# A minibinder interface with a gammaproteobacterial DNA-binding protein

The target was a DNA-binding protein from Gammaproteobacteria, or possibly one domain of it.

Target sequence: MIKERVITIIKHSGMKNPELEAQTGIGRYTWQNIRNKPERELKTEEIEAVVKLYPHYALWIASGEIAPEIGQTSPEYDEVNSKLDSRAEG

Starting binder sequence: MSEPEREIERIWAQIGSTVEAMRENAETPRQRQFQRDLAEAAERRDPDGLRRVIREHREEAAPFADMVAHLSELIEELRAALRRARQ

The two are predicted to dock like this:
């Protein structure tokens, strides 16, 4: 589901709600409600804000699919490939 | 728009978003009225009104403790920004 994938991105980023507010313009207590209230659906503008921050996750946010050959990935994909790339690039 | 004016507008935007987030947490008619009174004061750009609503409705404010604390911080930040803009 889209909200679960957005939450995963936010957790992976390590950004706290004040940082999310600074980066997105969406209020820090709006992010708190999003995180803590399972019934709180995302507004279109909130989804768009995350896509703008992480355009390489746009396909994954919308569909749950990735396409690394065109630069569309997920946090899990990037974490695995970051470890490989870090070792190779040194 | 000057940097002090941008700061003041940013603070009002944060006040507005905080009050709007409170709408999603208001569960009783008294809590909804508390939030509406805050929203009306914010729409008027009335920081003294915001403080008055918070002070006079402490029972209704308790379930919103973190958000009310943040509003109080924003009001103080706003007062400081207004003082800077006059210098």
């Amino acid at each position: 589901m889209i909200k679960e994938r957005v939450i995963t991105i936010i957790k992976h980023s390590g950004m706290k709600n004040p940082e999310l507010e600074a980066q997105t313009g969406i209020g820090r207590y709006t992010w708190q409600n999003i995180r803590n209230k399972p019934e709180r659906e995302l507004k279109t503008e909130e989804i768009e804000a995350v896509v703008k921050l992480y355009p390489h996750y746009a396909l994954w946010i919308a569909s749950g699919e990735i396409a690394p050959e065109i630069g569309q990935t997920s946090p899990e994909y990037d974490e695995v490939n970051s470890k490989l790339d870090s070792r190779a690039e040194g | 728009m000057s940097e002090p004016e941008r700061e003041i507008e940013r603070i009002w935007a944060q006040i507005g978003s905080t009050v709007e987030a409170m709408r999603e947490n208001a569960e009783t008619p008294r809590q909804r009225q508390f939030q509406r009174d805050l929203a009306e004061a914010a729409e008027r750009r009335d920081p003294d009104g915001l403080r008055r609503v918070i002070r006079e409705h402490r029972e209704e404010a308790a379930p919103f403790a973190d958000m009310v604390a943040h509003l109080s911080e924003l009001i103080e930040e706003l007062r400081a920004a207004l003082r800077r803009a006059r210098q």

All structures and effects on binding described here were computed, not measured.

## Binder helices 1 and 5 against target Y29, N33 and R40

The first trial combined E24L and D66N. Binder E24, in helix 1, hydrogen-bonded to target N33 and formed a salt bridge with R40, while binder D66, in helix 5, met target Y29 through packing and a backbone hydrogen bond. For binding, the pair was predicted to be highly detrimental. No reliable pose emerged, perhaps because leucine could not replace the polar contacts of glutamate.

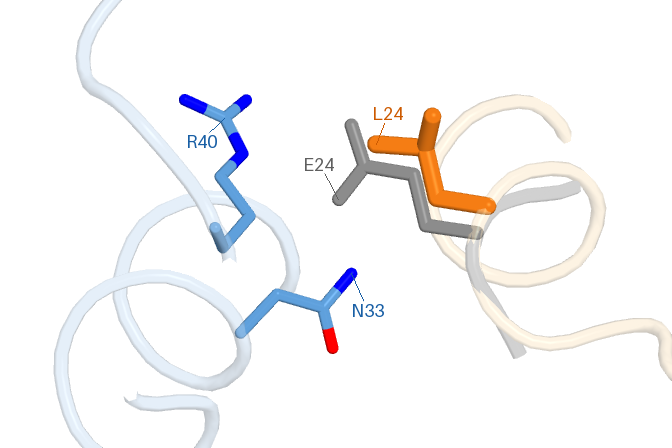
E24L overlaid on the earlier pose near target N33 and R40, with the old side chain gray, the new one orange and target residues blue. In every panel, a dashed line is a polar contact in that particular model; the text goes by what most predictions agree on, which may be fewer bonds.

Trial 2 returned to the starting design with E24T and M67R, the latter replacing a methionine that rested against target Y29. In this variant, the modelled interaction was greatly weakened. Its placement was uncertain, and either the lost salt bridge or a new charge beside the aromatic ring may have been responsible.

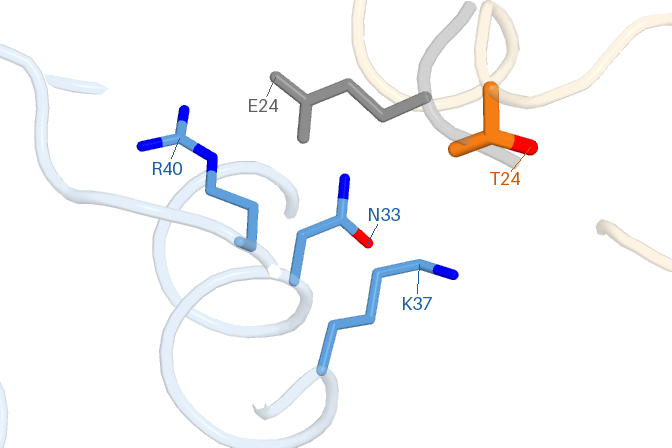
E24T overlaid on the earlier pose, with target N33, K37 and R40.

Trial 3 introduced Q14H, D66P and H70Y, where the original residues touched target E21, Y29, and both R28 and Y29, respectively. Relative to the parent sequence, meaning the best design so far, these changes made the predicted interaction much weaker. No dependable contacts could be assigned. Proline, which lacks an amide hydrogen, may have disturbed helix 5.

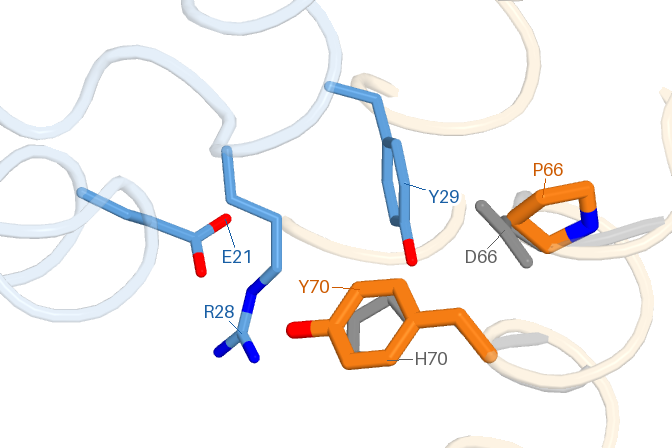
H70Y and D66P superimposed on the earlier pose, with target E21, R28 and Y29.

In trial 4, E24Q neutralized the partner of target N33 and R40, and M67I altered a contact with target Y29. The calculation placed the variant far below the parent sequence. The pose was unresolved, possibly because glutamine could not form the salt bridge or branched isoleucine fitted less readily than flexible methionine.

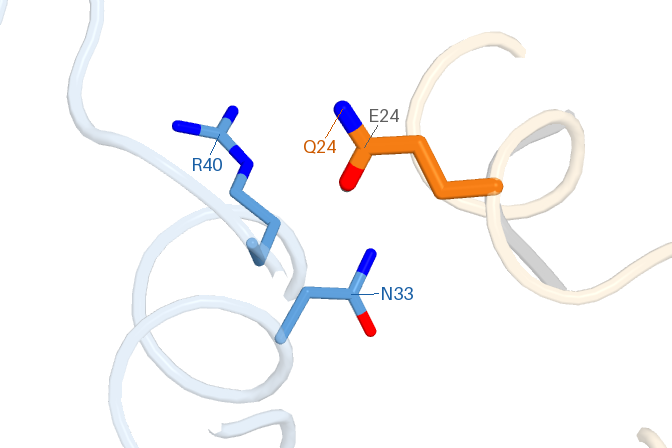
E24Q overlaid on the earlier pose, with target N33 and R40.

Trial 5 paired T18F, at a threonine lying against target Y29, with E24L, opposite target N33 and R40. In terms of predicted binding, this was a large step backward. Again no trustworthy complex formed. Phenylalanine may have crowded Y29, although its effect could not be separated from the loss of glutamate.

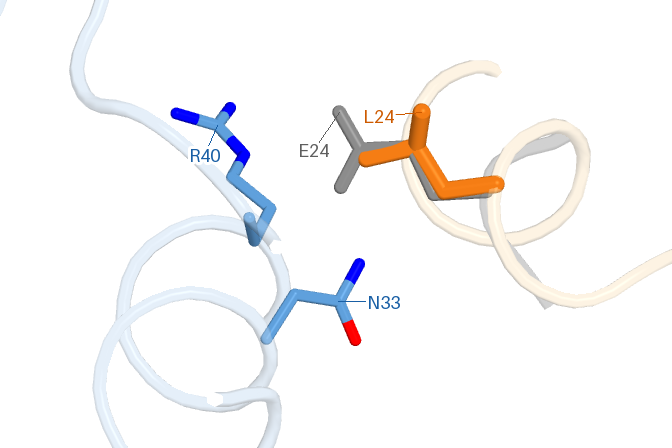
E24L superimposed on the earlier pose beside target N33 and R40.

Trial 6 combined N25A and D66L, replacing a hydrogen-bonding partner of target N33 and the aspartate against target Y29. With these changes, the modelled complex seemed far more loosely bound. Its geometry was too uncertain to reveal a cause, and the starting design remained the parent sequence.

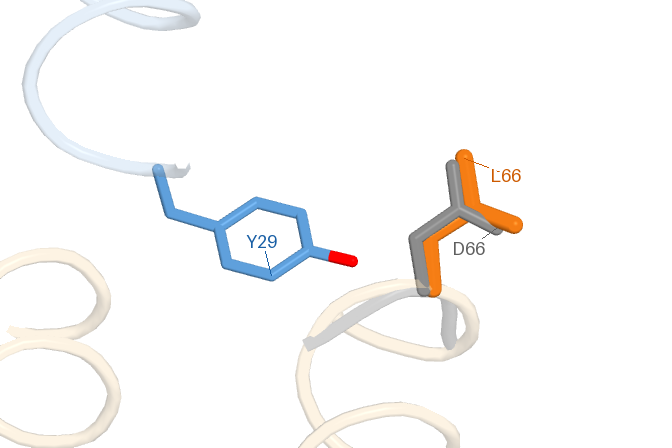
D66L overlaid on the earlier pose, with target Y29.

## Binder helix 1 along target N33 to R40

Trial 7 introduced Q14L, at the contact with target E21, and E24W, at the polar contacts with target N33 and R40. As far as binding went, the pair was predicted to be beneficial, and both changes were carried forward.

Binder L14 lay against target E21, G25 and I26, while W24 spread across target N33, K37, E39 and R40. Binder S17 gained hydrogen bonds to target T30 and the G27 backbone, and binder N25 lost its bond to N33. The broad indole ring plausibly compensated for the salt bridge by covering the aliphatic portions of long, charged side chains, but neither change was tested alone.

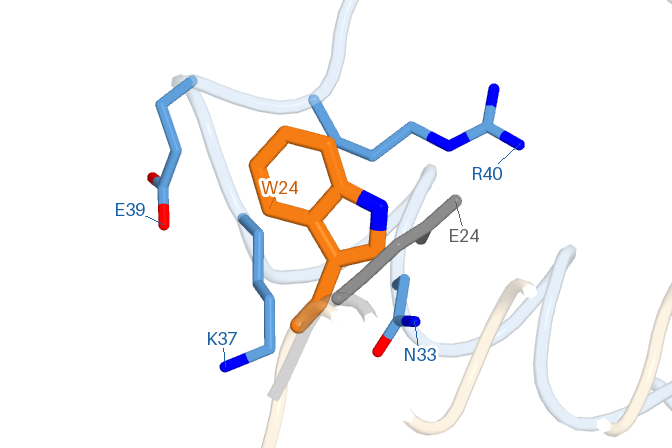
E24W with target N33, K37, E39 and R40.

Trial 8 applied A21Y and W24Y to this new parent sequence. Binder A21 sat against target Y29 and hydrogen-bonded through its backbone to N33, beside the patch covered by W24. The computed interaction was severely weakened. No convincing pose remained, suggesting that tyrosine was too large at position 21, an inadequate substitute at position 24, or both.

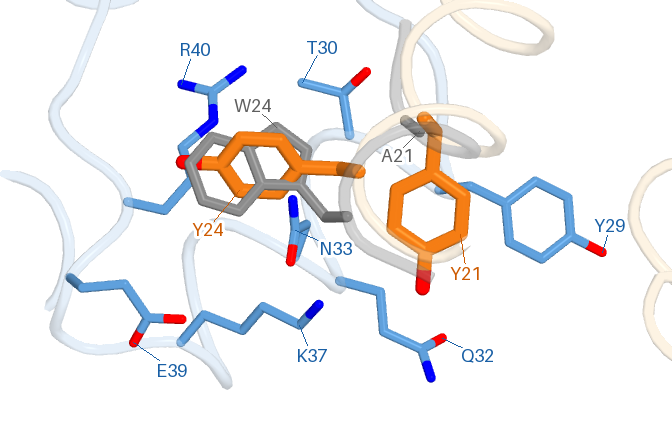
W24Y and A21Y with target residues including Y29, N33, K37 and R40.

Trial 9 altered the same contacts through A21H and W24Y, adding N25Q at a residue that only grazed target N33 and K37. Relative to the parent sequence, predicted binding was much weaker. The binder could not be placed reliably, again consistent with crowding at position 21 or reduced coverage at position 24.

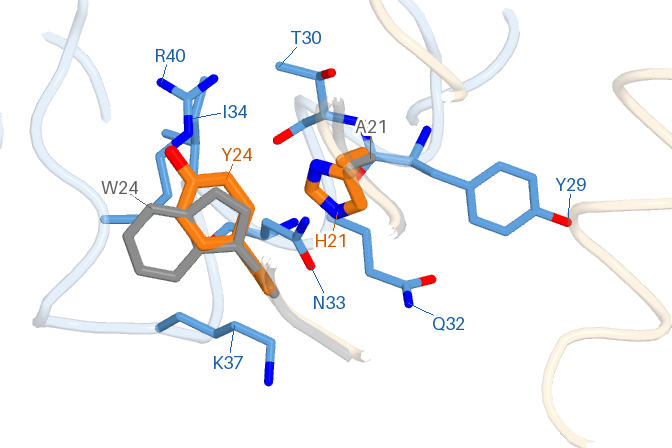
W24Y and A21H overlaid on the earlier pose, with target residues including Y29, N33, K37 and R40.

Trial 10 combined W24E, on the target patch around K37 and R40, with N25A at the interface margin and A62G, where there was no stable contact. The prediction placed the variant below the parent sequence. Binder E24 regained its bonds to target N33 and R40, but binder E20 lost a salt bridge with R40, and neither A25 nor G62 engaged the target. Glutamate thus appeared to support the pose, though probably less effectively than tryptophan.

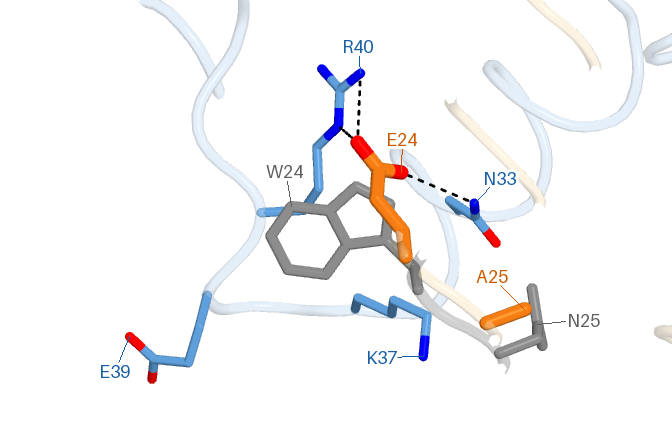
W24E and N25A with target N33, K37, E39 and R40.

## The target loop from G25 to G27 and neighbouring contacts

Trial 11 introduced S17N, V68A and S72E. Binder S17 hydrogen-bonded to target T30 and the G27 backbone, whereas V68 and S72, in helix 5, had no persistent target contacts. In terms of computed binding, this was an improvement, and all three changes entered the parent sequence.

Binder N17 kept hydrogen bonds to both partners and also packed against target I26, while the binder backbone at W24 gained a bond to target K37. A68 and E72 remained unengaged. The longer reach of asparagine was a plausible explanation, although indirect effects from helix 5 could not be excluded.

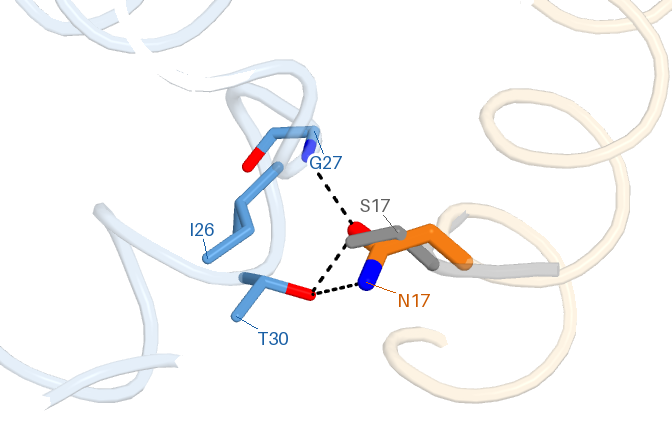
S17N with target I26, G27 and T30.

Trial 12 combined N17I at that loop, W24H at the target K37 and R40 patch, and H70E opposite target R28 and Y29. The predicted complex seemed much more loosely bound. It had no well-defined pose, perhaps because the isoleucine side chain could not hydrogen-bond and histidine offered less surface than tryptophan.

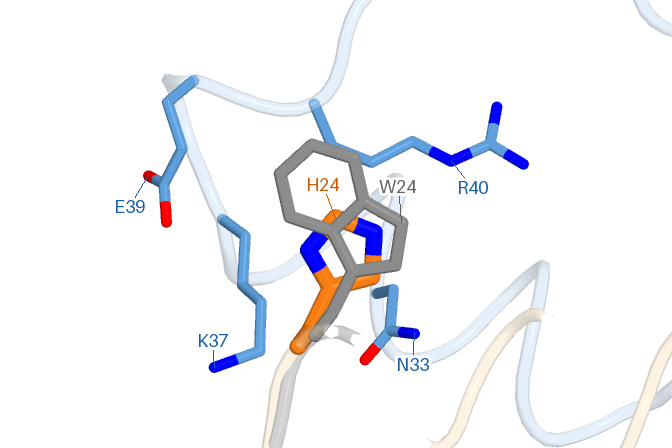
W24H overlaid on the earlier pose, with target N33, K37, E39 and R40.

Trial 13 shortened two residues through E20D and A21G. In this parent sequence, binder E20 formed a salt bridge with target K43, and A21 contacted target Y29 and N33. For binding, the changes were expected to be strongly detrimental. D20 preserved the salt bridge and G21 the backbone hydrogen bond to N33, but position 21 no longer packed against Y29. Loss of the alanine methyl group, together with the low helix propensity of glycine, was the likelier cause.

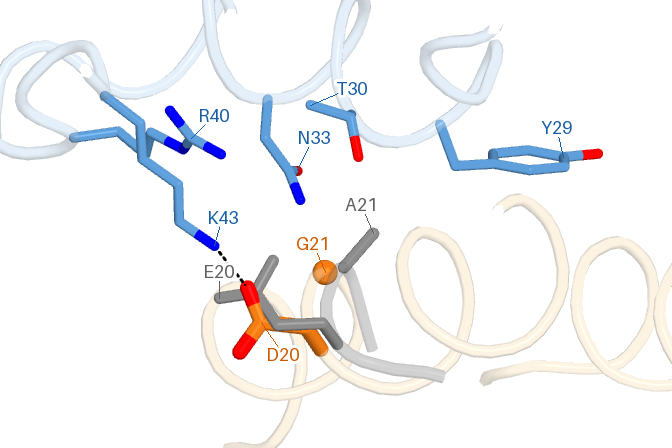
A21G and E20D with target Y29, T30, N33, R40 and K43.

Trial 14 introduced A13R in helix 1 and R58P in helix 4, neither at a residue in steady contact with the target. In this variant the modelled interaction was strengthened, and both changes were retained. R13 merely brushed target G25, and P58 made no lasting contact. Binder N17 gained packing against target G27 but lost its hydrogen bond to T30. These small shifts did not explain the gain.

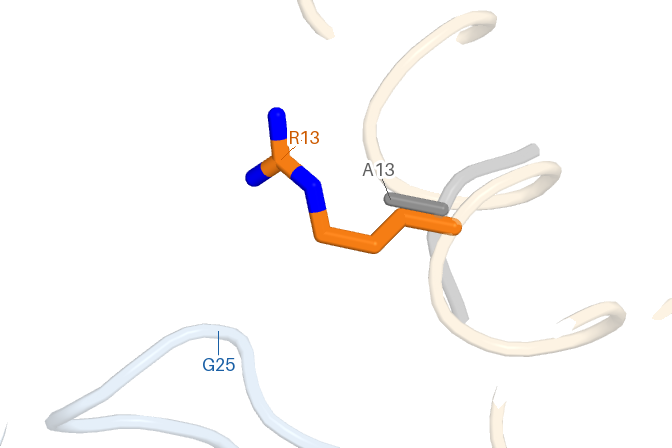
A13R with target G25.

## The binding face from target E21 to R40

Trial 15 paired L14E, at the leucine against target E21, with Q35L, at a helix 2 position without stable target contact. Relative to the parent sequence, the changes made the predicted interaction far weaker. E14 still touched E21, bringing like charges together, while L35 stayed unengaged. Binder N17 lost its hydrogen bond to target G27, W24 lost its packing against target K37, and binder E20 switched from target R40 to K43. Repulsion may therefore have unsettled contacts along helix 1.

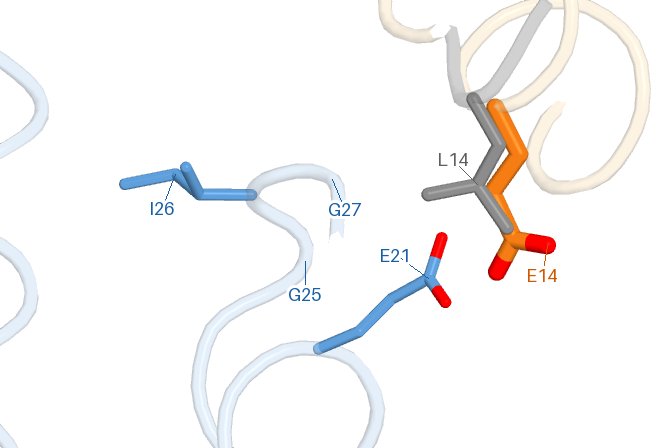
L14E with target E21, G25, I26 and G27.

Trial 16 restored three starting residues through L14Q, N17S and W24E, at contacts with target E21, G27, and the K37, E39 and R40 patch, respectively. The calculation placed this variant far below the parent sequence. Q14 still touched E21, S17 bonded to target G27 and T30, and E24 bonded to target N33 and R40, while binder E20 lost its salt bridge. These polar contacts apparently did not compensate for the lost packing.

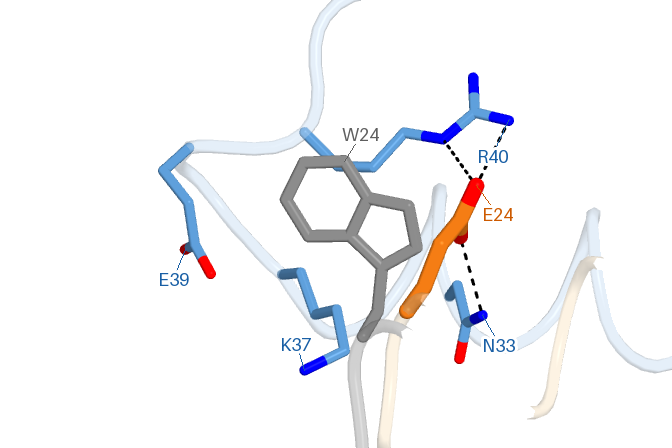
W24E with target N33, K37, E39 and R40.

Trial 17 combined E20N and D66K, replacing the acidic residues that met target R40 and Y29, respectively. In terms of predicted binding, this was a major step backward. The binder adopted a different pose, with N20 hydrogen-bonded to target S82, and K66 bonded to target Q23 and packed against Q23 and L53. The shift toward positive charge may have disfavored the original, largely basic site.

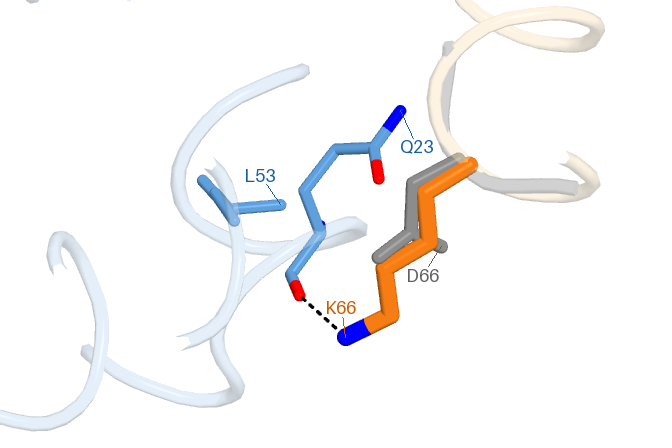
D66K with target Q23 and L53, with the old binder overlaid on the new pose.

Trial 18 introduced N17V, at the residue bonded to the target G27 backbone, and H70Y, against target R28 and Y29. With these changes, the modelled complex seemed much looser. No credible pose was found. The valine side chain could not supply the hydrogen bond, and tyrosine, also present in trial 3, may have fitted poorly.

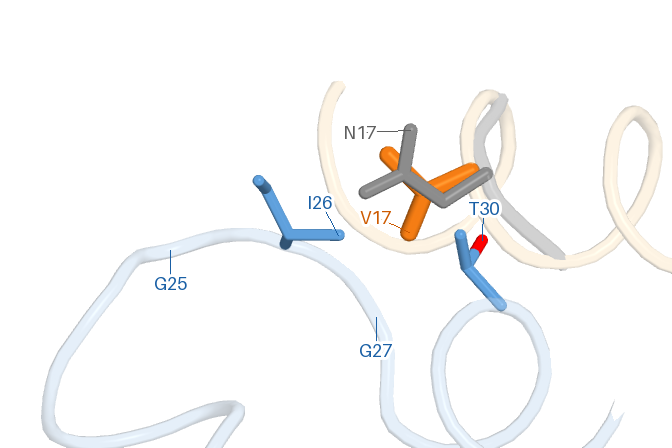
N17V with target G25, I26, G27 and T30.

Trial 19 combined E20Q at the salt bridge to target R40, A21Q against target Y29 and N33, and W24H against target K37, E39 and R40. For binding, the set was predicted to be very detrimental. The pose was indeterminate, and lost charge, crowding and a smaller ring could each have contributed.

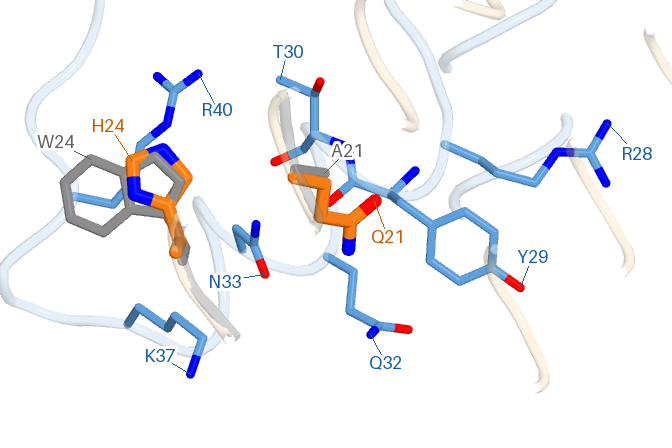
A21Q and W24H overlaid on the earlier pose, with target residues including Y29, N33, K37 and R40.

## The interface as a whole

The best design came from trial 14 and carried A13R, Q14L, S17N, E24W, R58P, V68A and S72E. It was predicted to bind far better than the starting design, through a confidently modelled interface.

Final binder sequence: MSEPEREIERIWRLIGNTVEAMRWNAETPRQRQFQRDLAEAAERRDPDGLRRVIREHPEEAAPFADMAAHLEELIEELRAALRRARQ

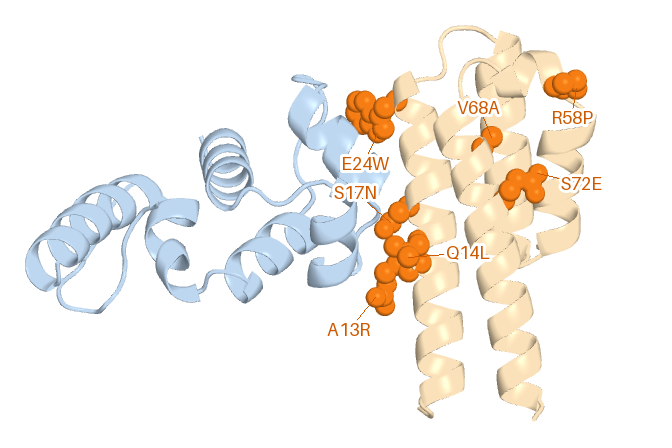
The final complex, with the target pale blue, the binder pale orange and side chains that differ from the start as orange spheres.

Because every trial combined changes, preferences at individual positions remained inferences. Along binder helix 1, the predictions favored an uncharged leucine at position 14 beside target E21, a hydrogen-bonding asparagine at 17 for the target G27 backbone, and glutamate at 20 within reach of target R40. They also favored a small alanine at 21 against target Y29 and N33, and a broad tryptophan ring at 24 across target K37, E39 and R40. In helix 5, they favored keeping D66, M67 and H70 around target Y29, with H70 also meeting R28.

The predictions disfavored designs with a negative charge at binder position 14, a branched hydrophobic residue at 17, glycine or bulky residues at 21, or smaller rings at 24, as well as those that replaced the helix 5 residues surrounding target Y29.